User: The target is ribosome maturation factor RimM from Gammaproteobacteria.

Target sequence: MSTATLDLVNIGRITALYGVKGWLKIHSYTENADDVFAYNPWWLKTAHGVKQVEVDEARPHGKGFVAHIKGIDDREQAALFTSVDIAVERHLLPELDEGEYYWNQLEGLAVITTFGDSPQRLGRVIKLMETGANDVIVVGPDDQSIDQRERLIPYVPGQFVLAVDLTAGEMRVDWDPEF

Starting binder: RERWRRIYRAMAKEYLSAAEEIRREGDEDSRAEYRRAVEAALYFAKRSGDEELLEEAEEAYYQ

A model of the two together, with the target as the first chain:
């Protein structure tokens, strides 16, 4: 549809307001959080549509970052952008290191658990959630899954997430399906 | 079975600890992150078999 010409990759999220001068708290989805600020312009996926913005200032703050968007100078204007995804055009992104993935690459993957003797399909990745600790993969059922349960699986490569195969469209996990 | 209950207990504690840190260090602007951490904590606490941990998570969630 209309978005087919704009190949966007989510790289972070605006989580909260910061102060009264239009600043915003940012969570980066990238392993190196500073990478979110290497890319400009940002595309914000708001309730009213996708909006291109330019970040004119950003800095570390606590465990995250704060950023200022050019032209957004008060809290009321900035409030329109809280809880929205930050995206950039895919061609601006470098190749990730082995084992690193952007969140949009994980969405929609079939989730297969190898717990036990044979593989079982838990469903598909619906979304990821930022929590201040390990991110959480939300796995929802589909017409081929073993049941109709929604599961939260911590995104911990090597422990719970064993492999991601983007070519096959699969994520393998070590997760007891009874839990 | 008991291995998974221990795992869930550990995860619930980790997310509750994260929530407490956000509450202590954060301000009103960190409420969404706090609630997501508590939501994760509650999910794992419900499956841990630890009633005290579940009560702690529920208290945080419905606050």
């Amino acid at each position: 549809m209309s978005t087919a010409t704009l190949d966007l990759v989510n790289i972070g999220r605006i989580t909260a307001l910061y102060g009264v001068k239009g600043w915003l708290k940012i969570h980066s989805y990238t392993e190196n959080a500073d990478d979110v600020f290497a890319y400009n312009p940002w595309w914000l996926k708001t309730a009213h549509g996708v909006k291109q913005v330019e970040v004119d200032e950003a800095r570390p703050h606590g465990k995250g970052f704060v950023a200022h968007i050019k032209g957004i100078d008060d809290r009321e204007q900035a409030a329109l952008f809280t809880s929205v995804d930050i995206a950039v055009e895919r061609h601006l992104l470098p190749e990730l290191d082995e084992g690193e993935y952007y969140w949009n690459q994980l969405e929609g993957l079939a989730v297969i658990t190898t717990f036990g003797d044979s593989p079982q399909r838990l469903g598909r990745v619906i979304k990821l959630m930022e929590t201040g600790a390990n991110d959480v993969i939300v796995v929802g059922p589909d017409d081929q899954s073993i049941d109709q349960r929604e599961r939260l699986i911590p995104y911990v490569p090597g422990q719970f997430v064993l492999a991601v195969d983007l070519t096959a469209g699969e994520m393998r996990v070590d997760w007891d399906p009874e839990f | 079975r008991e291995r998974w209950r221990r795992i869930y207990r550990a995860m619930a504690k980790e997310y509750l600890s994260a929530a407490e840190e956000i509450r202590r260090e954060g301000d009103e602007d960190s409420r969404a992150e706090y609630r997501r951490a508590v939501e994760a904590a509650l999910y794992f606490a419900k499956r841990s078999g630890d009633e005290e941990l579940l009560e702690e998570a529920e208290e945080a969630y419905y606050q």

Expert: All structures and outcomes here are computational, coming from prediction rather than from an assay.

User: The first step is R36N, in the binder's second helix. What does it do?

Expert: The starting binder has no reliable placement on the target, so R36 has no contacts to describe. The mutation is predicted to be highly beneficial, and this variant becomes the parent sequence. N36 rests against target M129 and hydrogen bonds to the backbone of E130. A short polar side chain probably fits where a long, charged one cannot.

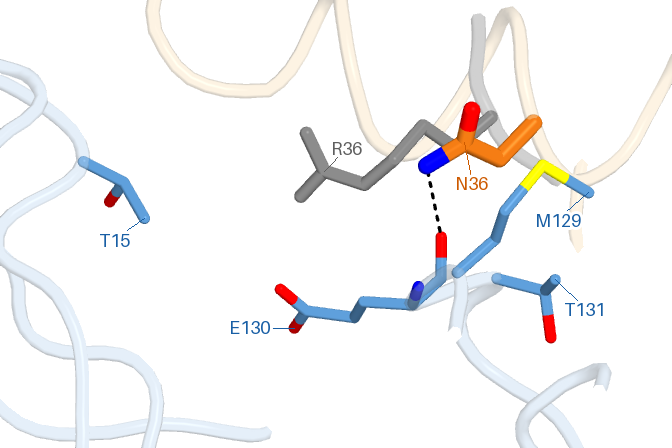
R36N near target M129, E130 and T131, with the old side chain gray, the new one orange and target residues blue. These views use one predicted model apiece and draw its polar contacts as dashes; only those that persist from model to model count as bonds in the text.

User: What about E39Y with F44W, in the same helix?

Expert: E39 grazes target M129 and L152, while F44 sits against L152, P154 and W175. The pair is expected to hurt. Y39 packs more fully and hydrogen bonds to target E150, but W44 loses W175 despite bonding to the L152 backbone. Binder W4 and I7 also lose contacts, so the larger rings may shift the binder.

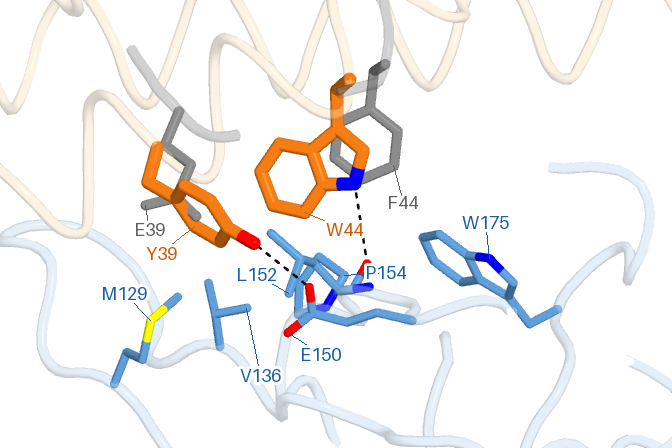
E39Y and F44W beside target M129, E150, L152, P154 and W175.

User: And S30N with A37W?

Expert: In the second helix, S30 has no consistent target partner, and A37 lies against target T131. Together the mutations are predicted to weaken binding sharply, leaving no dependable pose. Tryptophan may be too big for the space beside T131, though this step cannot separate the two changes.

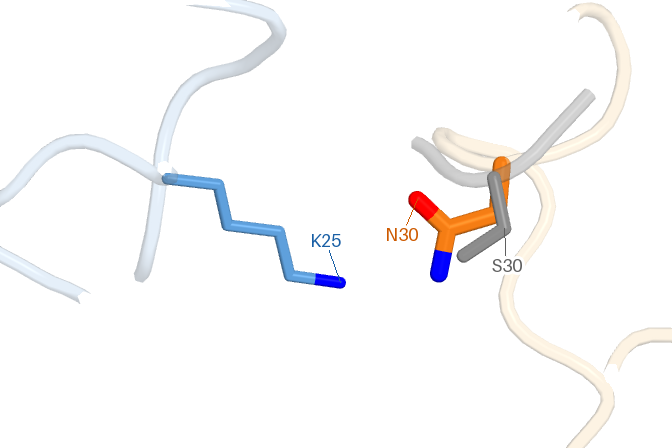
S30N overlaid on the parent's pose, near target K25.

User: Does D29E matter?

Expert: Binder D29 touches target A16. Lengthening it is predicted to be neutral, so the parent stays. E29 forms a salt bridge with target K25, and binder R1 gains one with D176. Such pairs may add little when they compete with water.

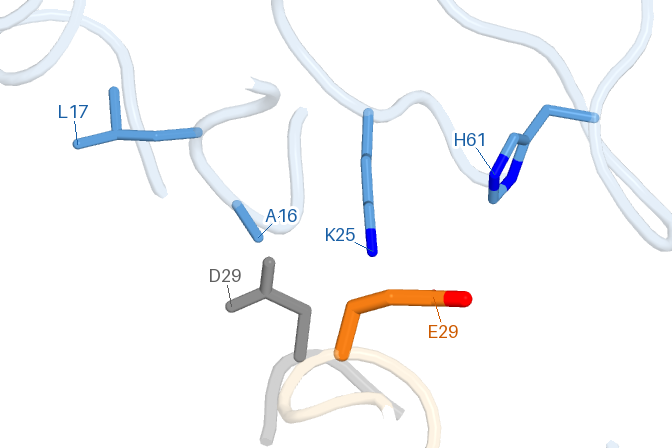
D29E among target A16, L17, K25 and H61.

User: What happens with A37Q alone?

Expert: This replaces the methyl group facing target T131, and it is predicted to be strongly deleterious. The binder no longer has a credible placement. As with tryptophan, the likely problem is too little room.

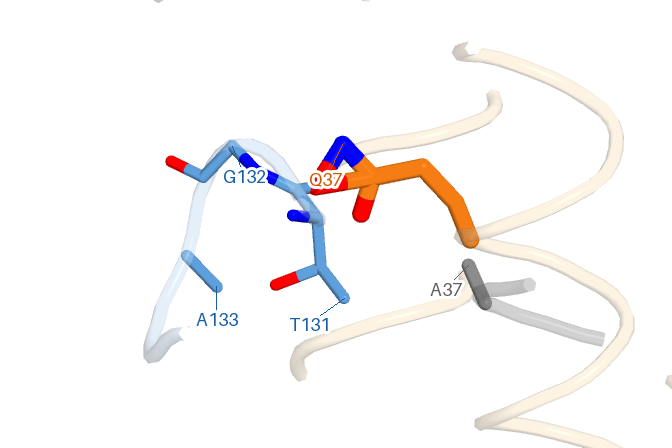
A37Q facing target T131, G132 and A133.

User: How does E14F fare, in the first helix?

Expert: E14 only brushes target A133 and N134. The mutation is expected to hurt badly, and the pose becomes uncertain. Those light contacts do not explain so large an effect.

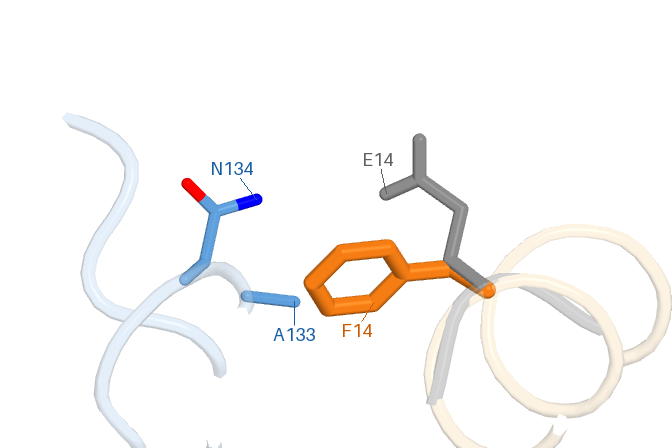
E14F overlaid on the parent's pose, beside target A133 and N134.

User: What about R1E and R47Y together?

Expert: R1, at the binder's tip, and R47, in the second helix, both lean on target F179. The predicted effect is neutral, and neither is kept. E1 and Y47 still touch F179, suggesting that this contact does not need a positive charge.

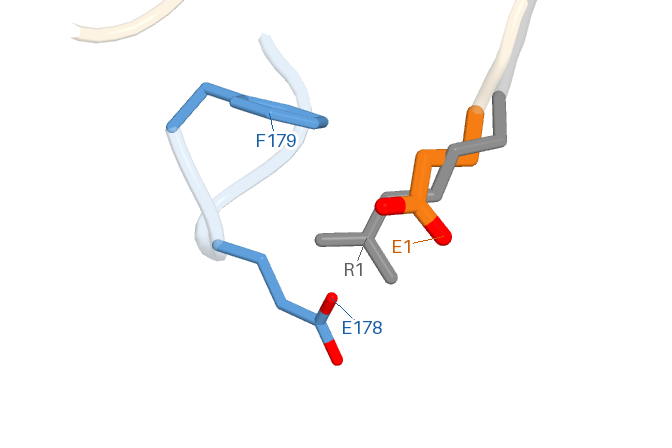
R1E next to target E178 and F179.

User: And Y8R with Y15S, both in the first helix?

Expert: Y8 packs against target W175 and F179. Y15 covers T131, A133 and V136 and hydrogen bonds to the N134 backbone. A large weakening of binding is predicted, with no trustworthy pose. Arginine brings charge to an aromatic patch and serine is too short to replace a ring, so either could be responsible.

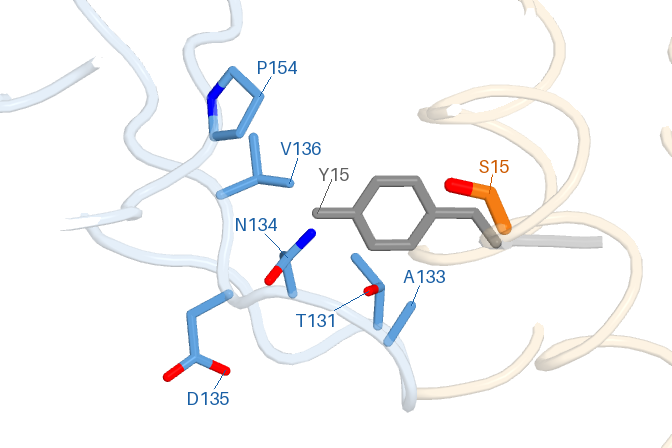
Y15S near target T131, A133, N134 and V136.

User: What do A18M and Y43H do?

Expert: A18, in the first helix, lightly touches target T131 through A133. Y43, in the second, lies on R151 and L152 and hydrogen bonds to the backbones of L152 and F179. The combination is predicted to be deleterious. M18 settles against G132 and A133, but H43 retains only the L152 packing. Losing tyrosine's reach plausibly costs more than methionine adds.

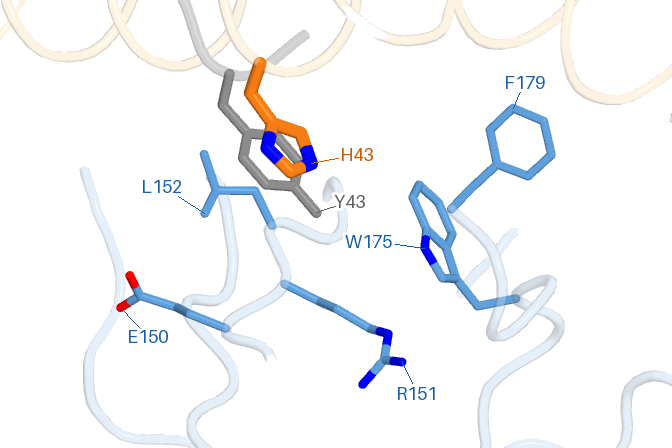
Y43H beside target R151, L152 and F179.

User: How about R47L by itself?

Expert: R47 rests on target F179, and the swap is expected to neither help nor hurt, so the parent stands. L47 keeps that contact, while binder M11 gains target F160 and Y43 loses its bond to F179. Leucine's hydrocarbon apparently serves as well as arginine's stem.

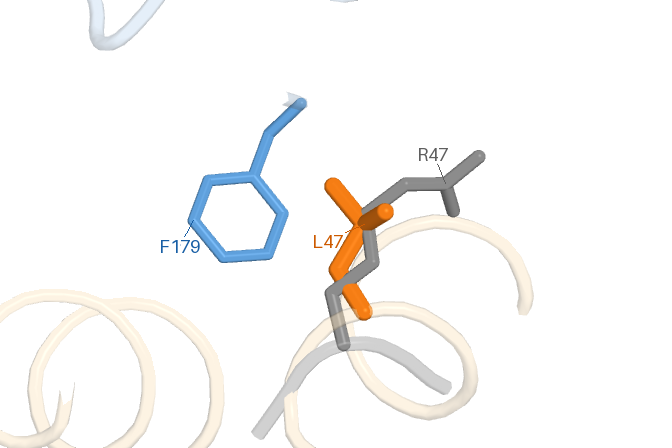
R47L against target F179.

User: What is the effect of E25M with E33K?

Expert: Binder E25, in the first helix, has no lasting target contact. E33, in the second, touches target E130 and T131, putting two negative charges close together. The pair is predicted to strengthen binding, and both mutations enter the parent sequence. K33 forms a salt bridge with E130 and also reaches G132, while M25 still has no regular partner. Turning repulsion into attraction is the likely reason, although E33K is not tested alone.

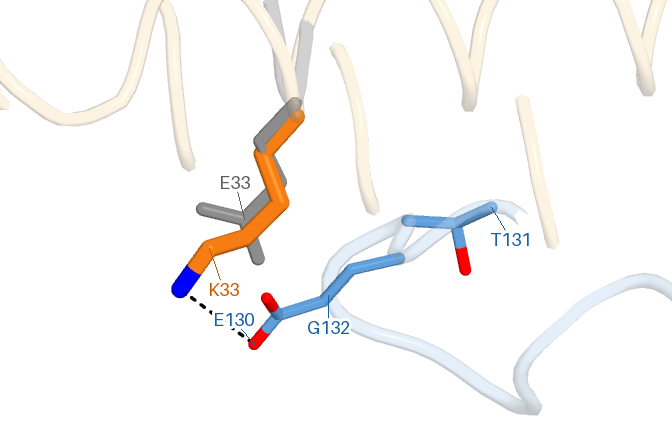
E33K beside target E130, T131 and G132.

User: And E39L with A40K?

Expert: Both make only glancing contacts, E39 with target M129 and L152, and A40 with V136 and L152. These mutations are predicted to be severely deleterious, and no convincing pose remains. Lysine may force bulk and charge against a hydrophobic surface, but losing E39 could also matter.

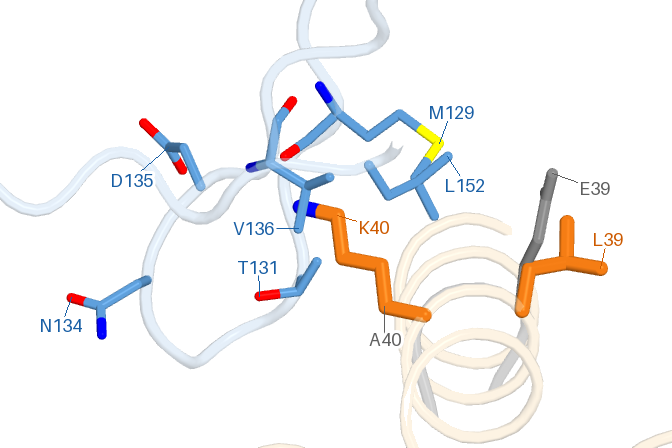
E39L and A40K overlaid on the parent's pose, near target M129, V136 and L152.

User: What about R1Y with F44N?

Expert: R1 touches target F179, and F44 nestles among L152, P154 and W175. The step is expected to hurt greatly, leaving the binder's placement unresolved. Since position 1 tolerates glutamate, suspicion falls on putting a small polar residue at the hydrophobic site of F44.

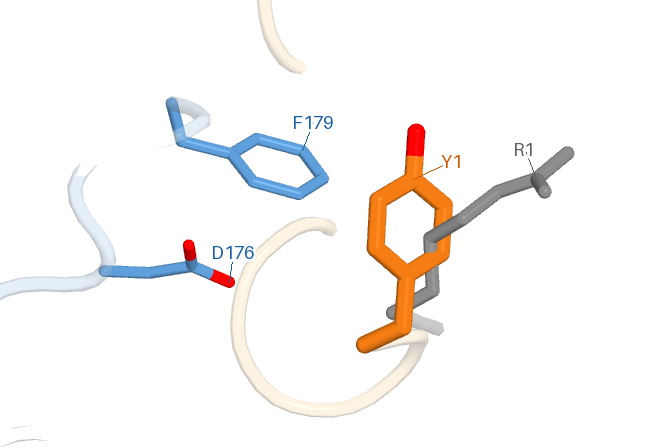
R1Y overlaid on the parent's pose, near target D176 and F179.

User: How do A37L and R47K fare?

Expert: A37 sits against target T131, and R47 now just skims F179. The pair is predicted to weaken binding. L37 still touches T131, but binder Y15 loses T131 and A133, and the K33 salt bridge disappears. Leucine probably pushes this target loop away, consistent with the other large residues at position 37. K47 also lies near the like charge of target R149, which may contribute.

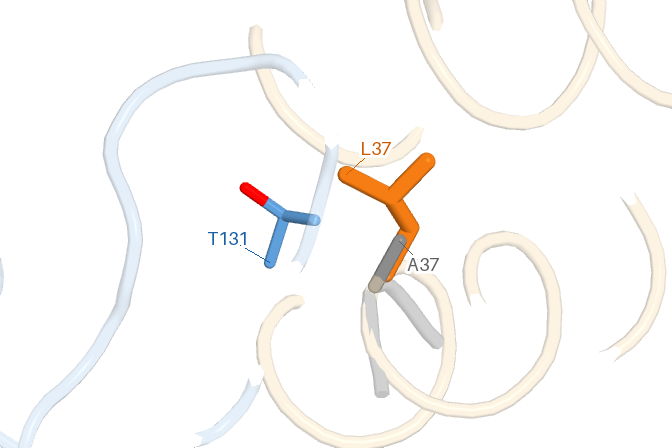
A37L against target T131.

User: And Y8F with M11L?

Expert: In the first helix, Y8 packs on target W175 and F179 and hydrogen bonds to both, while M11 touches P154. The two mutations are expected to help greatly, and both are carried forward. F8 keeps the aromatic packing without the hydrogen bonds, and L11 reaches F160 as well as P154. This patch seems to favor snug nonpolar side chains, though neither mutation can be credited alone.

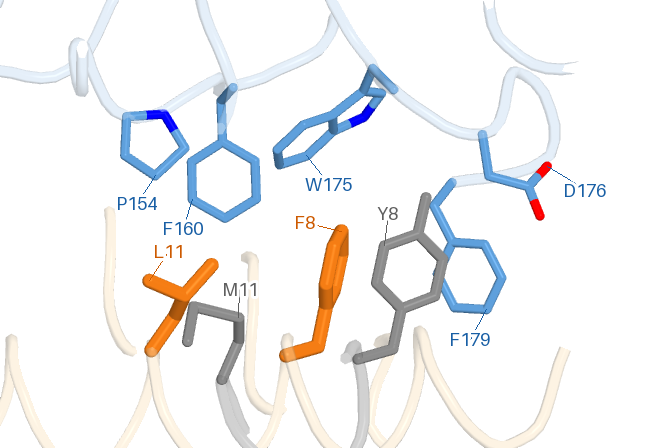
Y8F and M11L among target P154, F160, W175 and F179.

User: Which design is best overall?

Expert: The one combining Y8F, M11L, E25M, E33K and R36N. It is predicted to bind far better than the start, with a confidently modelled interface.

Final binder: RERWRRIFRALAKEYLSAAEEIRRMGDEDSRAKYRNAVEAALYFAKRSGDEELLEEAEEAYYQ

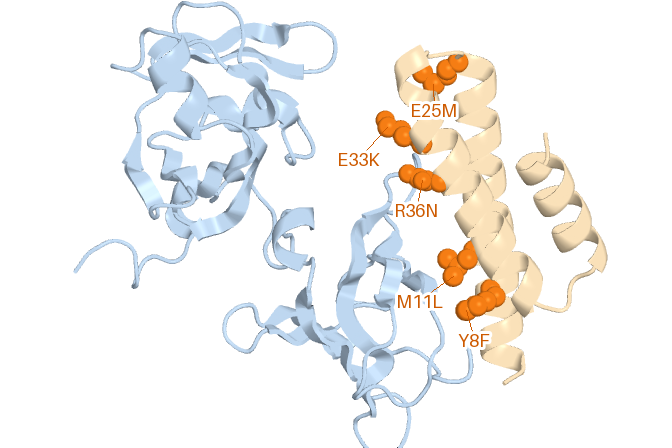
The final complex, with the target pale blue, the binder pale orange and side chains that differ from the start as orange spheres.

User: What does this target want from a binder?

Expert: The predictions favor nonpolar coverage of target L152, P154, F160, W175 and F179. The binder supplies this with aromatic W4, F8 and F44 and aliphatic I7 and L11. Its Y43 adds packing on R151 and L152 and a hydrogen bond to the F179 backbone.

Along target M129 through V136, they favor tyrosine at binder position 15, a short hydrogen-bonding asparagine at 36, a positive charge at 33 facing E130, and alanine at 37. Positions 1, 29 and 47 tolerate some variation.

The predictions argue against enlarging A37, placing phenylalanine at 14 or keeping arginine at 36. Less certainly, because these mutations come in pairs, they also disfavor charge at 8 or 40, smaller polar residues at 15, 43 or 44, and extra bulk at 39 and 44.